Tuning a nanobody against a Flavobacterium sorting domain

A phenylalanine on one of the target's strands, with leucine and valine side chains nearby, marks the greasy patch where our starting nanobody sits. The target is a T9SS type A sorting domain-containing protein from Flavobacterium sp., possibly just one domain of it. Every structure here, and every gain, loss or tie, is estimated by computation rather than measured.

Target sequence: DTWNTEFVAALSNENFAFTNFNFYPNPVKDNLKISNNSVIDSVEILSLLGQKMIAKNVNSLETEISLSELSSGIYFVKVSSLGLEKVLKIVKE

Starting nanobody: QVQLQESGGGLVQPGGSLRLSCAASGSVSSIYLTGWYRQPPGKQREWVATITDDSTLNYADSVKGRFAISRDNAKNTVYLQMNDLKPEDTAVYYCNALSGYGRSWGQGTQVTVSS

Here is the predicted structure of the unmutated complex.
């Protein structure tokens, strides 16, 4: 099977901004810790429906986001760095 | 990235119906959810409906029972069937996708409901 060029290009873009990107814990009870080798511009927590629940301007290599006000369930974390975005699924307990 | 193209908007009388389409291209296998938002004249953009990659459907209270979101995976297209349209449904309707590469928006399609 041959990968199409668009898929390969998308993988290359992801590596550009999000090297050694980490977040924990997952599942998370109260506080989510996020780190990256490039400056994190901002973090947003989105509902399962894609609605913005929490937004934080970061401008640092690390941050901690409180999820204590959110109900249990699945959320998305959108992280911006160097003009690029990364979205991950997390579980809130 | 994901590119989105809406179609199907138009002028319709109250009580009428329209079906909006949102064709997705690009990195479509990475899409977590697709939805519809709308921006009424002079107001902020508001959420209308969402369909997740596992086909869970959700609607804003103002459209429940009148609108239906669906997806045709073979065509990479999400639809919004709008029935019993009212003047307050007048807005530019935007398709939106949340993927592993972030959020993508279409250019919008105008829906006008007037007597």
């Amino acid at each position: 099977d041959t990968w199409n060029t668009e898929f390969v290009a998308a993988l290359s873009n992801e590596n550009f901004a999000f090297t050694n990107f980490n977040f924990y814990p997952n599942p998370v009870k109260d506080n989510l810790k996020i780190s990256n080798n490039s400056v994190i511009d901002s973090v947003e927590i989105l509902s399962l429906l894609g609605q913005k629940m929490i937004a934080k301007n970061v401008n640092s290599l690390e941050t901690e986001i409180s999820l204590s006000e959110l109900s249990s369930g699945i959320y998305f974390v959108k992280v911006s760095s160097l003009g690029l975005e990364k979205v991950l699924k997390i579980v809130k307990e | 990235q994901v590119q989105l193209q809406e179609s199907g908007g138009g002028l319709v009388q109250p009580g009428g119906s329209l079906r909006l389409s949102c064709a997705a291209s690009g990195s479509v296998s990475s899409i977590y959810l697709t939805g519809w938002y709308r921006q009424p004249p002079g107001k902020q953009r508001e959420w209308v409906a969402t369909i997740t990659d596992d086909s869970t459907l959700n609607y804003a209270d103002s459209v429940k029972g009148r609108f239906a979101i669906s997806r045709d995976n073979a065509k990479n297209t999400v639809y919004l069937q709008m029935n019993d349209l009212k003047p307050e449904d007048t807005a530019v309707y935007y398709c939106n996708a949340l993927s592993g590469y972030g959020r993508s928006w279409g250019q919008g399609t105008q829906v006008t409901v007037s007597s």

Residues are numbered sequentially along each chain, without an antibody numbering scheme. A script chooses the swaps, all of them in the binder. Each variant is built from and compared with the parent, the best design up to that point.

1. Q: Is my colleague right that S99V lowers predicted binding? A: Yes, it is predicted to bind far more poorly. S99 in CDR3 only grazes target V87, yet with valine there the binder has no reliable placement. So slight a contact does not explain the loss; perhaps the branched side chain disturbs the loop's shape. The parent stays.

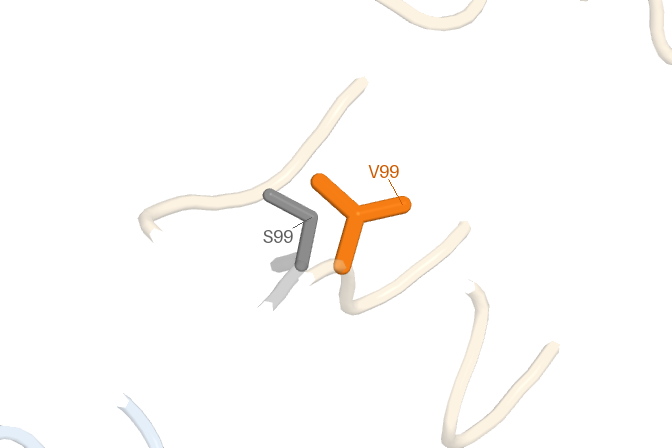
S99V is shown with the old side chain gray and the new one orange; target residues, blue in these close-ups, are too distant to be drawn here. In every panel, a dashed line is a polar contact in that particular model; a bond that most other predictions lack is treated as absent in the text.

2. Q: Would L33I, N58D, Y101F and G102N together disrupt modelled binding? A: Yes, severely. In the parent, L33 in CDR1 rests on target F76, N58 in CDR2 on target L49 and Y101 in CDR3 on target E14, while G102 brushes target E85 and V87. The variant has no dependable binding geometry, and no single swap can be blamed. All are discarded.

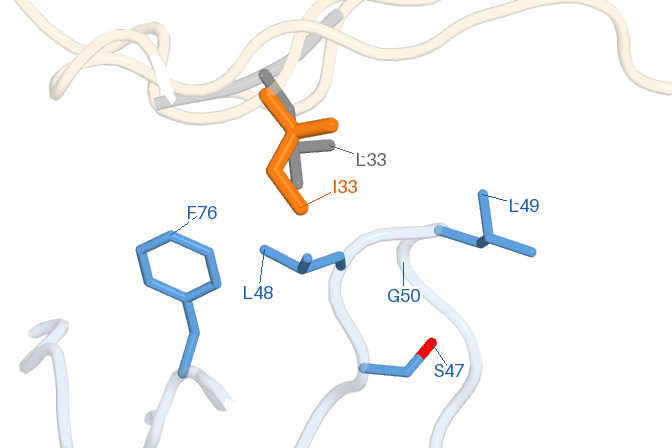
L33I is shown with target S47, L48, L49, G50 and F76.

3. Q: Does G100A represent an improvement in predicted binding? A: Yes, an improvement. This CDR3 position makes a backbone-to-backbone hydrogen bond with target V87 both before and after the swap. With no new contact to credit, a plausible reading is that alanine, being less flexible than glycine, steadies the loop against the target's strand. This variant becomes the parent.

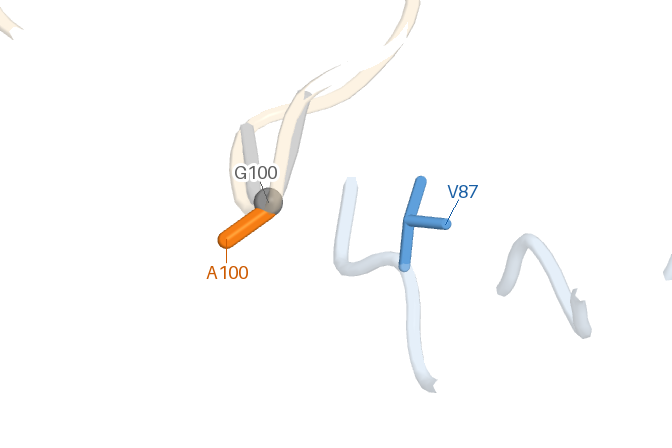
G100A is shown with target V87.

4. Q: Which way does A100D shift predicted affinity? A: Downward; affinity likely drops. A100 holds the backbone bond to target V87, whereas the aspartate variant cannot be placed with confidence. A carboxylate is costly to strip of water and may sit badly beside a valine, where small, uncharged glycine and alanine both fit. A100 stays.

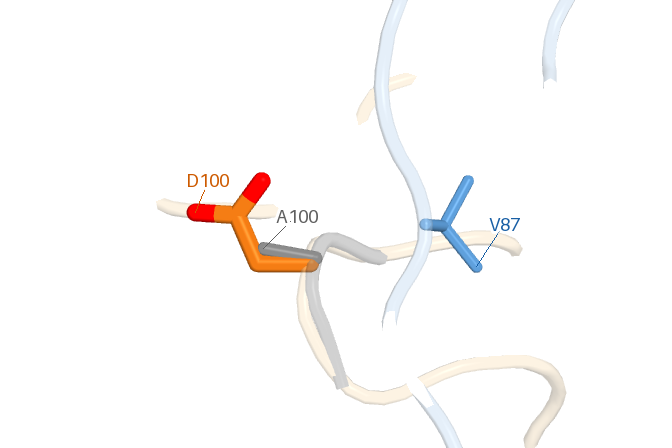
A100D, laid onto the parent's pose, is shown with target V87.

5. Q: Is the combination of S27P, N58H and R103E likely to harm binding? A: No, it is likely beneficial. In CDR3, R103 hydrogen-bonds to the backbone of target G50 but puts a positive charge near target K78. E103 trades that bond for a salt bridge with K78 and keeps the backbone bond to target E85. H58 lies against target L49 as N58 does, and position 27 in CDR1 has no lasting contact either way. The binder also shifts, bringing L33 onto target L48. The charge pairing looks attractive, but the gain belongs to the whole set, which is carried forward.

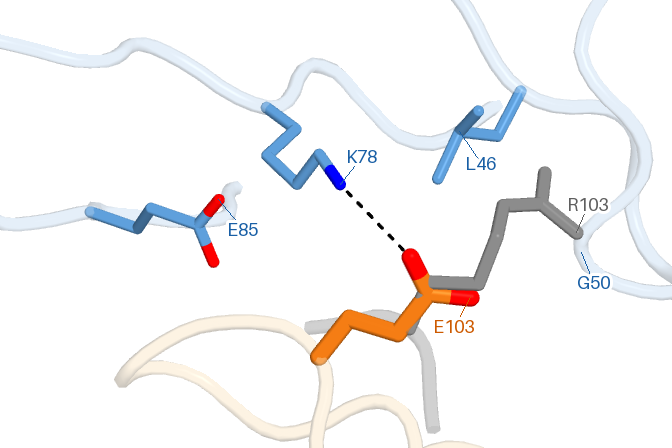
R103E is shown with target L46, G50, K78 and E85.

6. Q: My colleague expects G102F to bind more poorly than the parent; do you agree? A: Yes, the predicted loss is large. G102 in CDR3 only skims target E85 and V87, and phenylalanine leaves the complex without a trustworthy arrangement. The loop may need a backbone bend that glycine makes easily, or may lack room for a side chain. The swap is dropped.

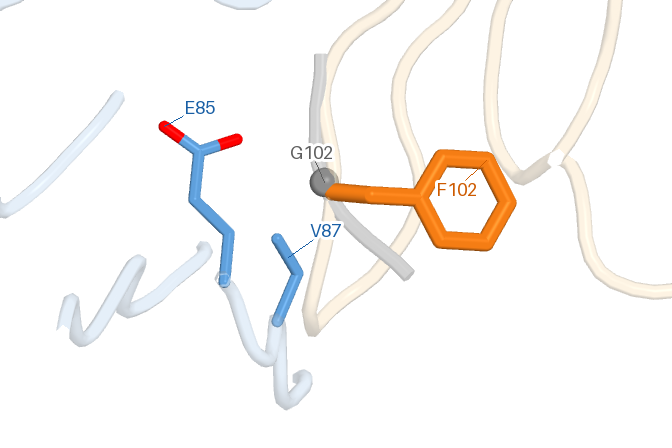
G102F, laid onto the parent's pose, is shown with target E85 and V87.

7. Q: Would S29H with G102D disrupt predicted binding? A: Yes, badly. In CDR1, H29 loses the faint touch that S29 has with target T5. D102 presses on target E85, which glycine only brushes, so like charges meet. Repulsion or the loss of glycine's flexibility could be responsible, though S29H is not cleared. The parent is unchanged.

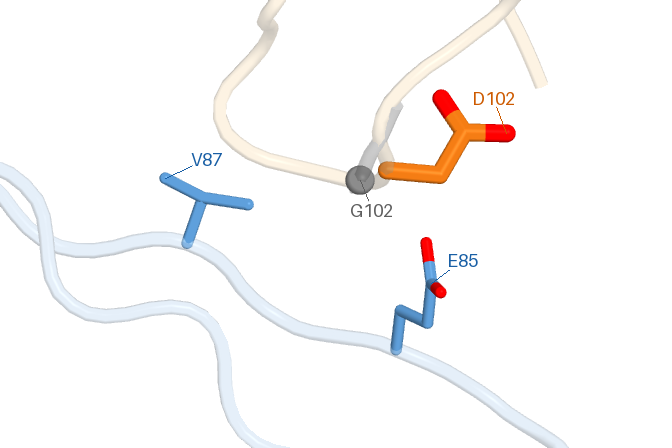
G102D is shown with target E85 and V87.

8. Q: Do D53E and S55G together improve modelled binding? A: Yes, they do. D53 in CDR2 has no persistent target contact, but E53 forms a salt bridge with target K89, presumably because its extra methylene carries the same charge farther. Position 55 stays out of contact. The bridge is the visible change, although the swaps are not tested apart. Both join the parent.

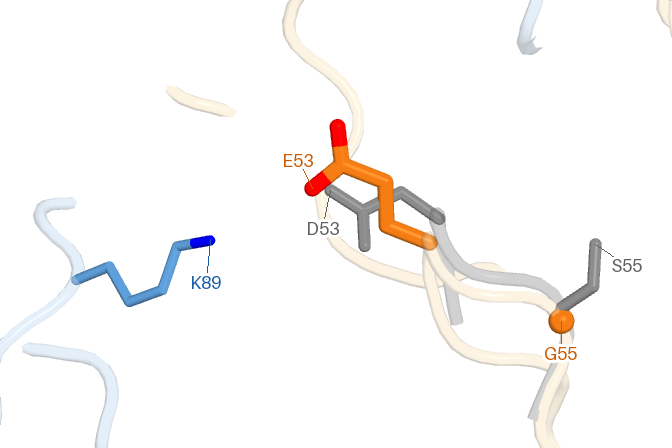
D53E and S55G are shown with target K89.

9. Q: In which direction does Y32F move predicted affinity? A: Neither; affinity is likely about unchanged. Y32 in CDR1 nestles against target F76, V87 and K89 and hydrogen-bonds to the V87 backbone. Phenylalanine loses that bond but keeps the packing, suggesting that the ring matters more than its hydroxyl. The parent keeps Y32.

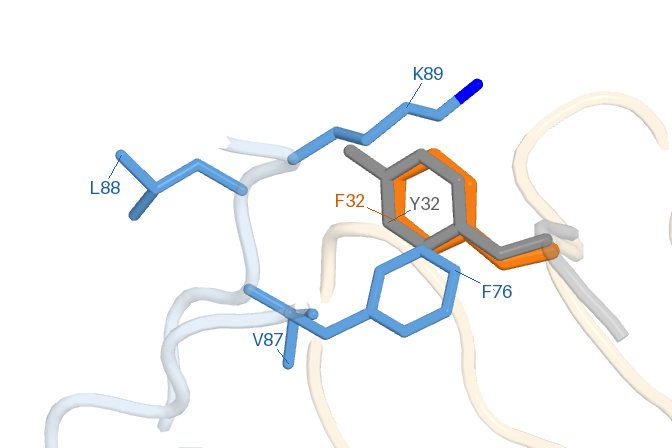
Y32F is shown with target F76, V87, L88 and K89.

10. Q: Are L98V, S99T and G102K likely to be harmful together? A: Yes, likely very harmful. L98 in CDR3 fits against target L46, F76 and V87, while S99 and G102 lie at the fringe of the contact. The variant finds no convincing placement. Valine may be too short for the hydrophobic patch, but positions 99 and 102 have each proved sensitive alone, so the cause stays open. None is kept.

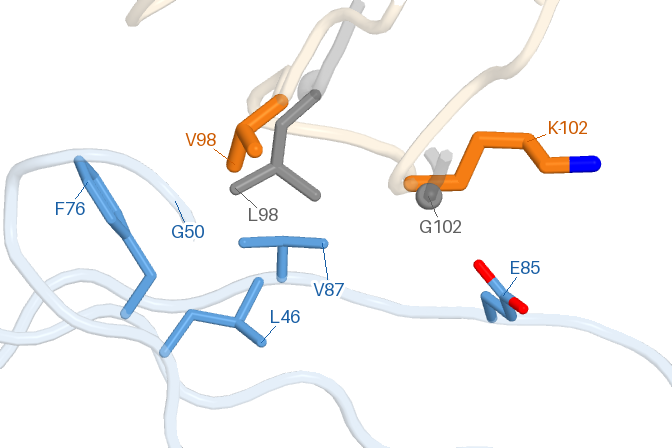
L98V and G102K are shown with target L46, G50, F76, E85 and V87.

11. Q: Is it true, as my colleague predicts, that Y32F with T34I binds more poorly? A: No, predicted binding is comparable. F32 again keeps the ring's packing without the hydrogen bond to target V87. Position 34 in CDR1 leans on target W3 as either threonine or isoleucine. With the same partners and no clear gain, the parent stands.

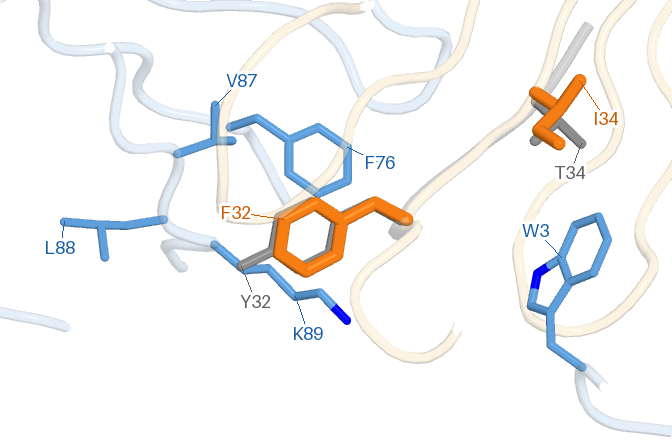
Y32F and T34I are shown with target W3, F76, V87, L88 and K89.

12. Q: Would P27S, Y32F, H58F and E103K disrupt modelled binding? A: Yes, heavily. The parent has Y32 on the patch around target F76, H58 on target L49 and E103 paired with target K78, with P27 out of steady contact. The variant's position is unresolved. Lysine could repel K78, but the starting design docks with a positive residue at 103, so charge alone is a doubtful explanation. The set is rejected.

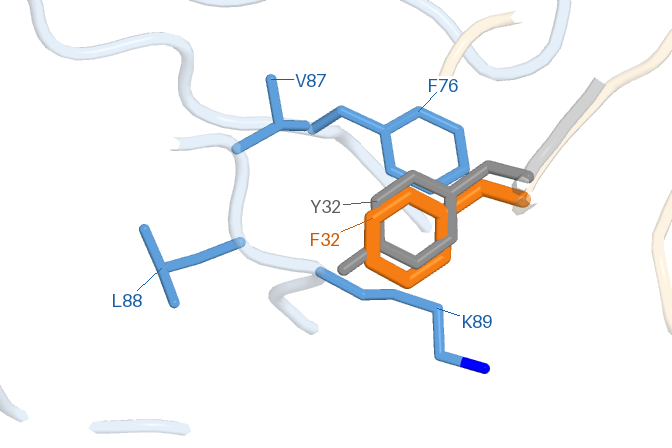
Y32F is shown with target F76, V87, L88 and K89.

13. Q: Does E103R represent a predicted improvement? A: No; modelled binding is neither better nor worse. Arginine gives up the salt bridge and sits near the like charge of target K78, but regains the hydrogen bond to the target G50 backbone. The backbone bond to target E85 persists. These effects seem to offset each other, which cautions against crediting variant 5's gain to the salt bridge alone. E103 remains.

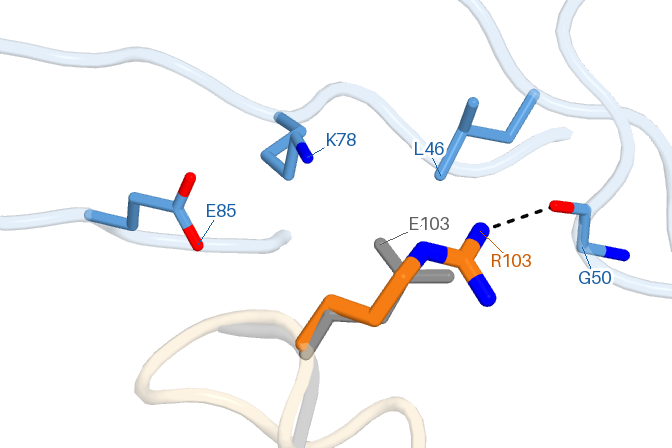
E103R is shown with target L46, G50, K78 and E85.

14. Q: Which way would you expect L33N to shift affinity? A: Sharply downward, by prediction. L33 in CDR1 lies against target L49 and F76, and with asparagine no credible complex emerges. The side chains are similar in size, so the likely trouble is a polar amide facing greasy surfaces that cannot satisfy its hydrogen bonds. Leucine stays.

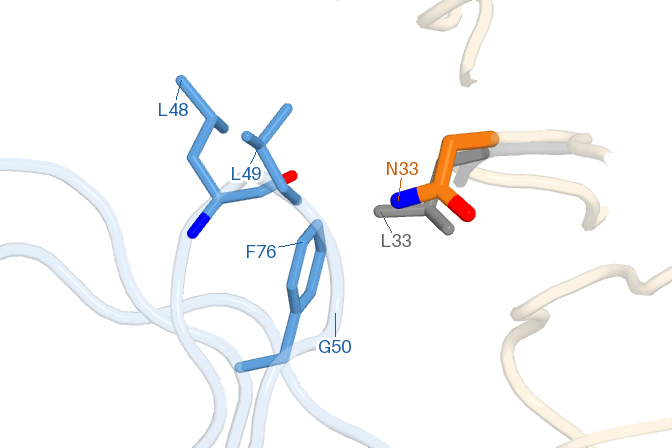
L33N, laid onto the parent's pose, is shown with target L48, L49, G50 and F76.

15. Q: Is the set Y32F, T50V, T56R and Y101F likely to hurt binding? A: No, it is likely to help. In CDR2, T50 only grazes target L49, whereas V50 settles against it, as suits a hydroxyl replaced by a methyl beside a leucine. Position 56 has no stable contact before or after. F32 keeps target F76 and V87 but loses the K89 contact and the hydrogen bond. Y101 rests on target N13, while F101 just brushes N13 and E85. V50 is a candidate for the gain, but nothing isolates it. All these swaps enter the parent.

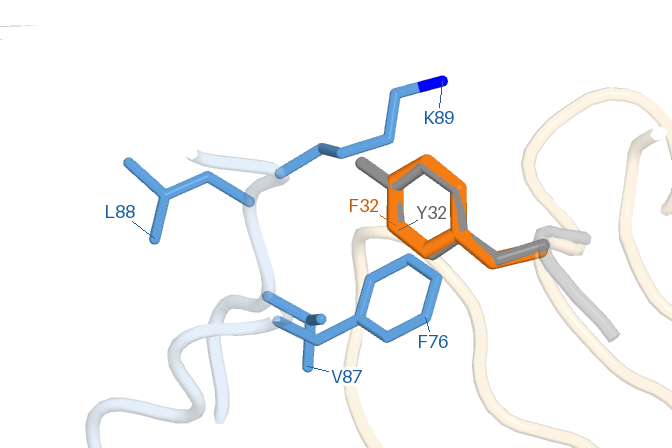
Y32F is shown with target F76, V87, L88 and K89.

16. Q: My colleague expects G26Q with S99E to weaken binding; what is your opinion? A: Your colleague agrees with the prediction, which is a large drop. Q26 in CDR1 loses glycine's light touch on target V8, E99 grazes target V87 just as serine does, and the binder shifts. These small contact changes hardly account for the result; altered loop shape is a possibility. Neither swap is retained.

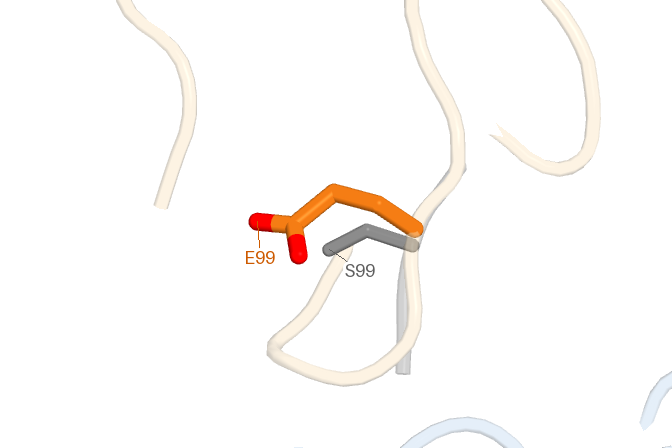
S99E is shown, with no target residue near enough to be drawn.

17. Q: Would T34I disrupt predicted binding? A: No, it enhances modelled binding. Both side chains contact target W3, but isoleucine offers the indole ring more hydrocarbon surface, which may explain a gain that comes even as V50 loses its packing on target L49. The same swap brings no clear benefit in variant 11, so its value seems to depend on the surrounding sequence. I34 is carried forward.

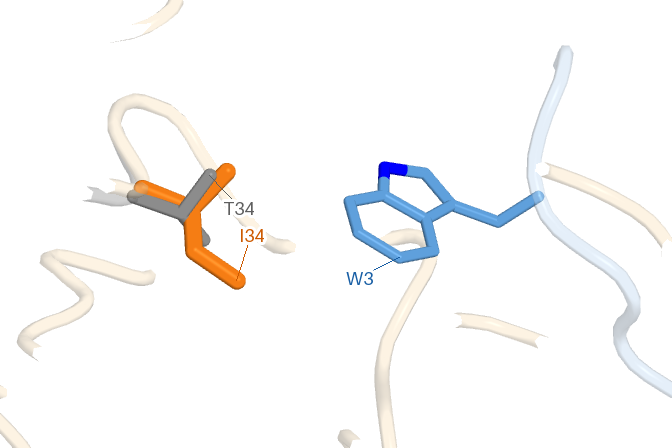
T34I is shown with target W3.

18. Q: Do S29T, I31V, L33K and S99G add up to a predicted improvement? A: No, a large predicted regression. In CDR1, I31 sits against target W3, which the shorter valine scarcely reaches. K33 keeps target L49 and adds G50 but loses leucine's hold on L48 and F76, and F32 loses the contact it has with target K89 in this parent. T29 adds only a faint touch on target L11, and position 99 still just brushes V87. Thinner hydrophobic packing is a reasonable inference, with the blame undivided. The parent holds.

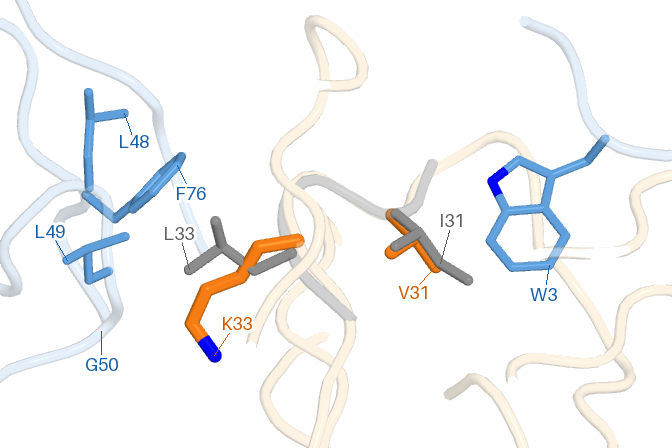
L33K and I31V are shown with target W3, L48, L49, G50 and F76.

19. Q: In which direction do G26V, F32G, L98M and F101H shift predicted affinity? A: Downward; affinity likely falls a long way. In the parent, F32 and L98 share target F76 and V87, while G26 and F101 make only glancing contacts. The variant has no well-defined placement. Removing the ring at 32 probably leaves a gap over the hydrophobic patch, though the other swaps may contribute. The set is discarded.

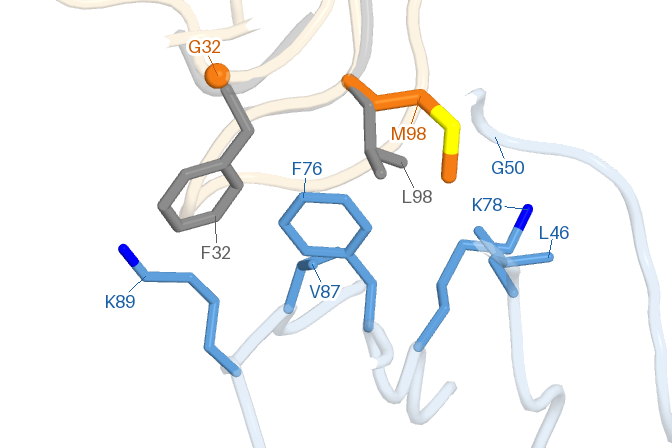
L98M and F32G, laid onto the parent's pose, are shown with target L46, G50, F76, K78, V87 and K89.

The best design overall is variant 17, predicted to bind far better than the start and with a confidently modelled interface. It carries S27P, Y32F, T34I, T50V, D53E, S55G, T56R, N58H, G100A, Y101F and R103E.

Final nanobody: QVQLQESGGGLVQPGGSLRLSCAASGPVSSIFLIGWYRQPPGKQREWVAVITEDGRLHYADSVKGRFAISRDNAKNTVYLQMNDLKPEDTAVYYCNALSAFGESWGQGTQVTVSS

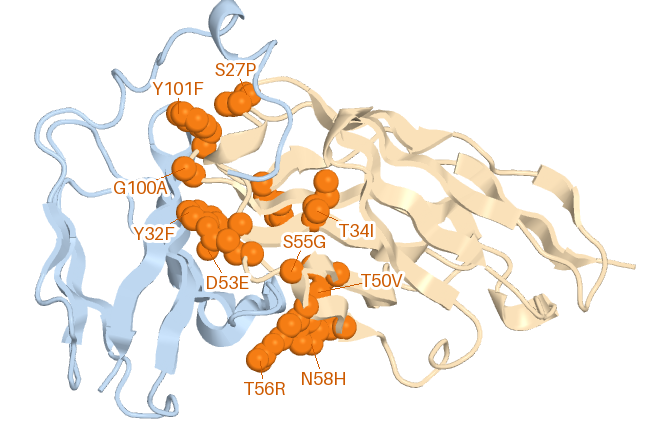
The final complex is shown with the target pale blue, the binder pale orange and side chains that differ from the start as orange spheres.

What does this target want from a binder? The predictions favor hydrophobic cover for target L46, L48, L49, F76 and V87, supplied by an aromatic ring at binder position 32 and leucines at 33 and 98, with H58 also resting on L49. Target W3 takes aliphatic side chains from binder V28, I31 and I34. Binder framework residues R71, N73, A74 and N76 add hydrogen bonds and packing along target T2 to N4, though no swap tests them.

Around that core, the predictions favor alanine at binder position 100, where the backbone bonds to target V87, and a glutamate at 53 to reach target K89. Glutamate at 103 pairs with target K78, but arginine does about as well. They disfavor a polar side chain at binder position 33, aspartate at 100, and probably the loss of the ring at 32. Binder S99 and G102 are best left alone: they make little contact, yet every variant that changes either is predicted to bind far more poorly.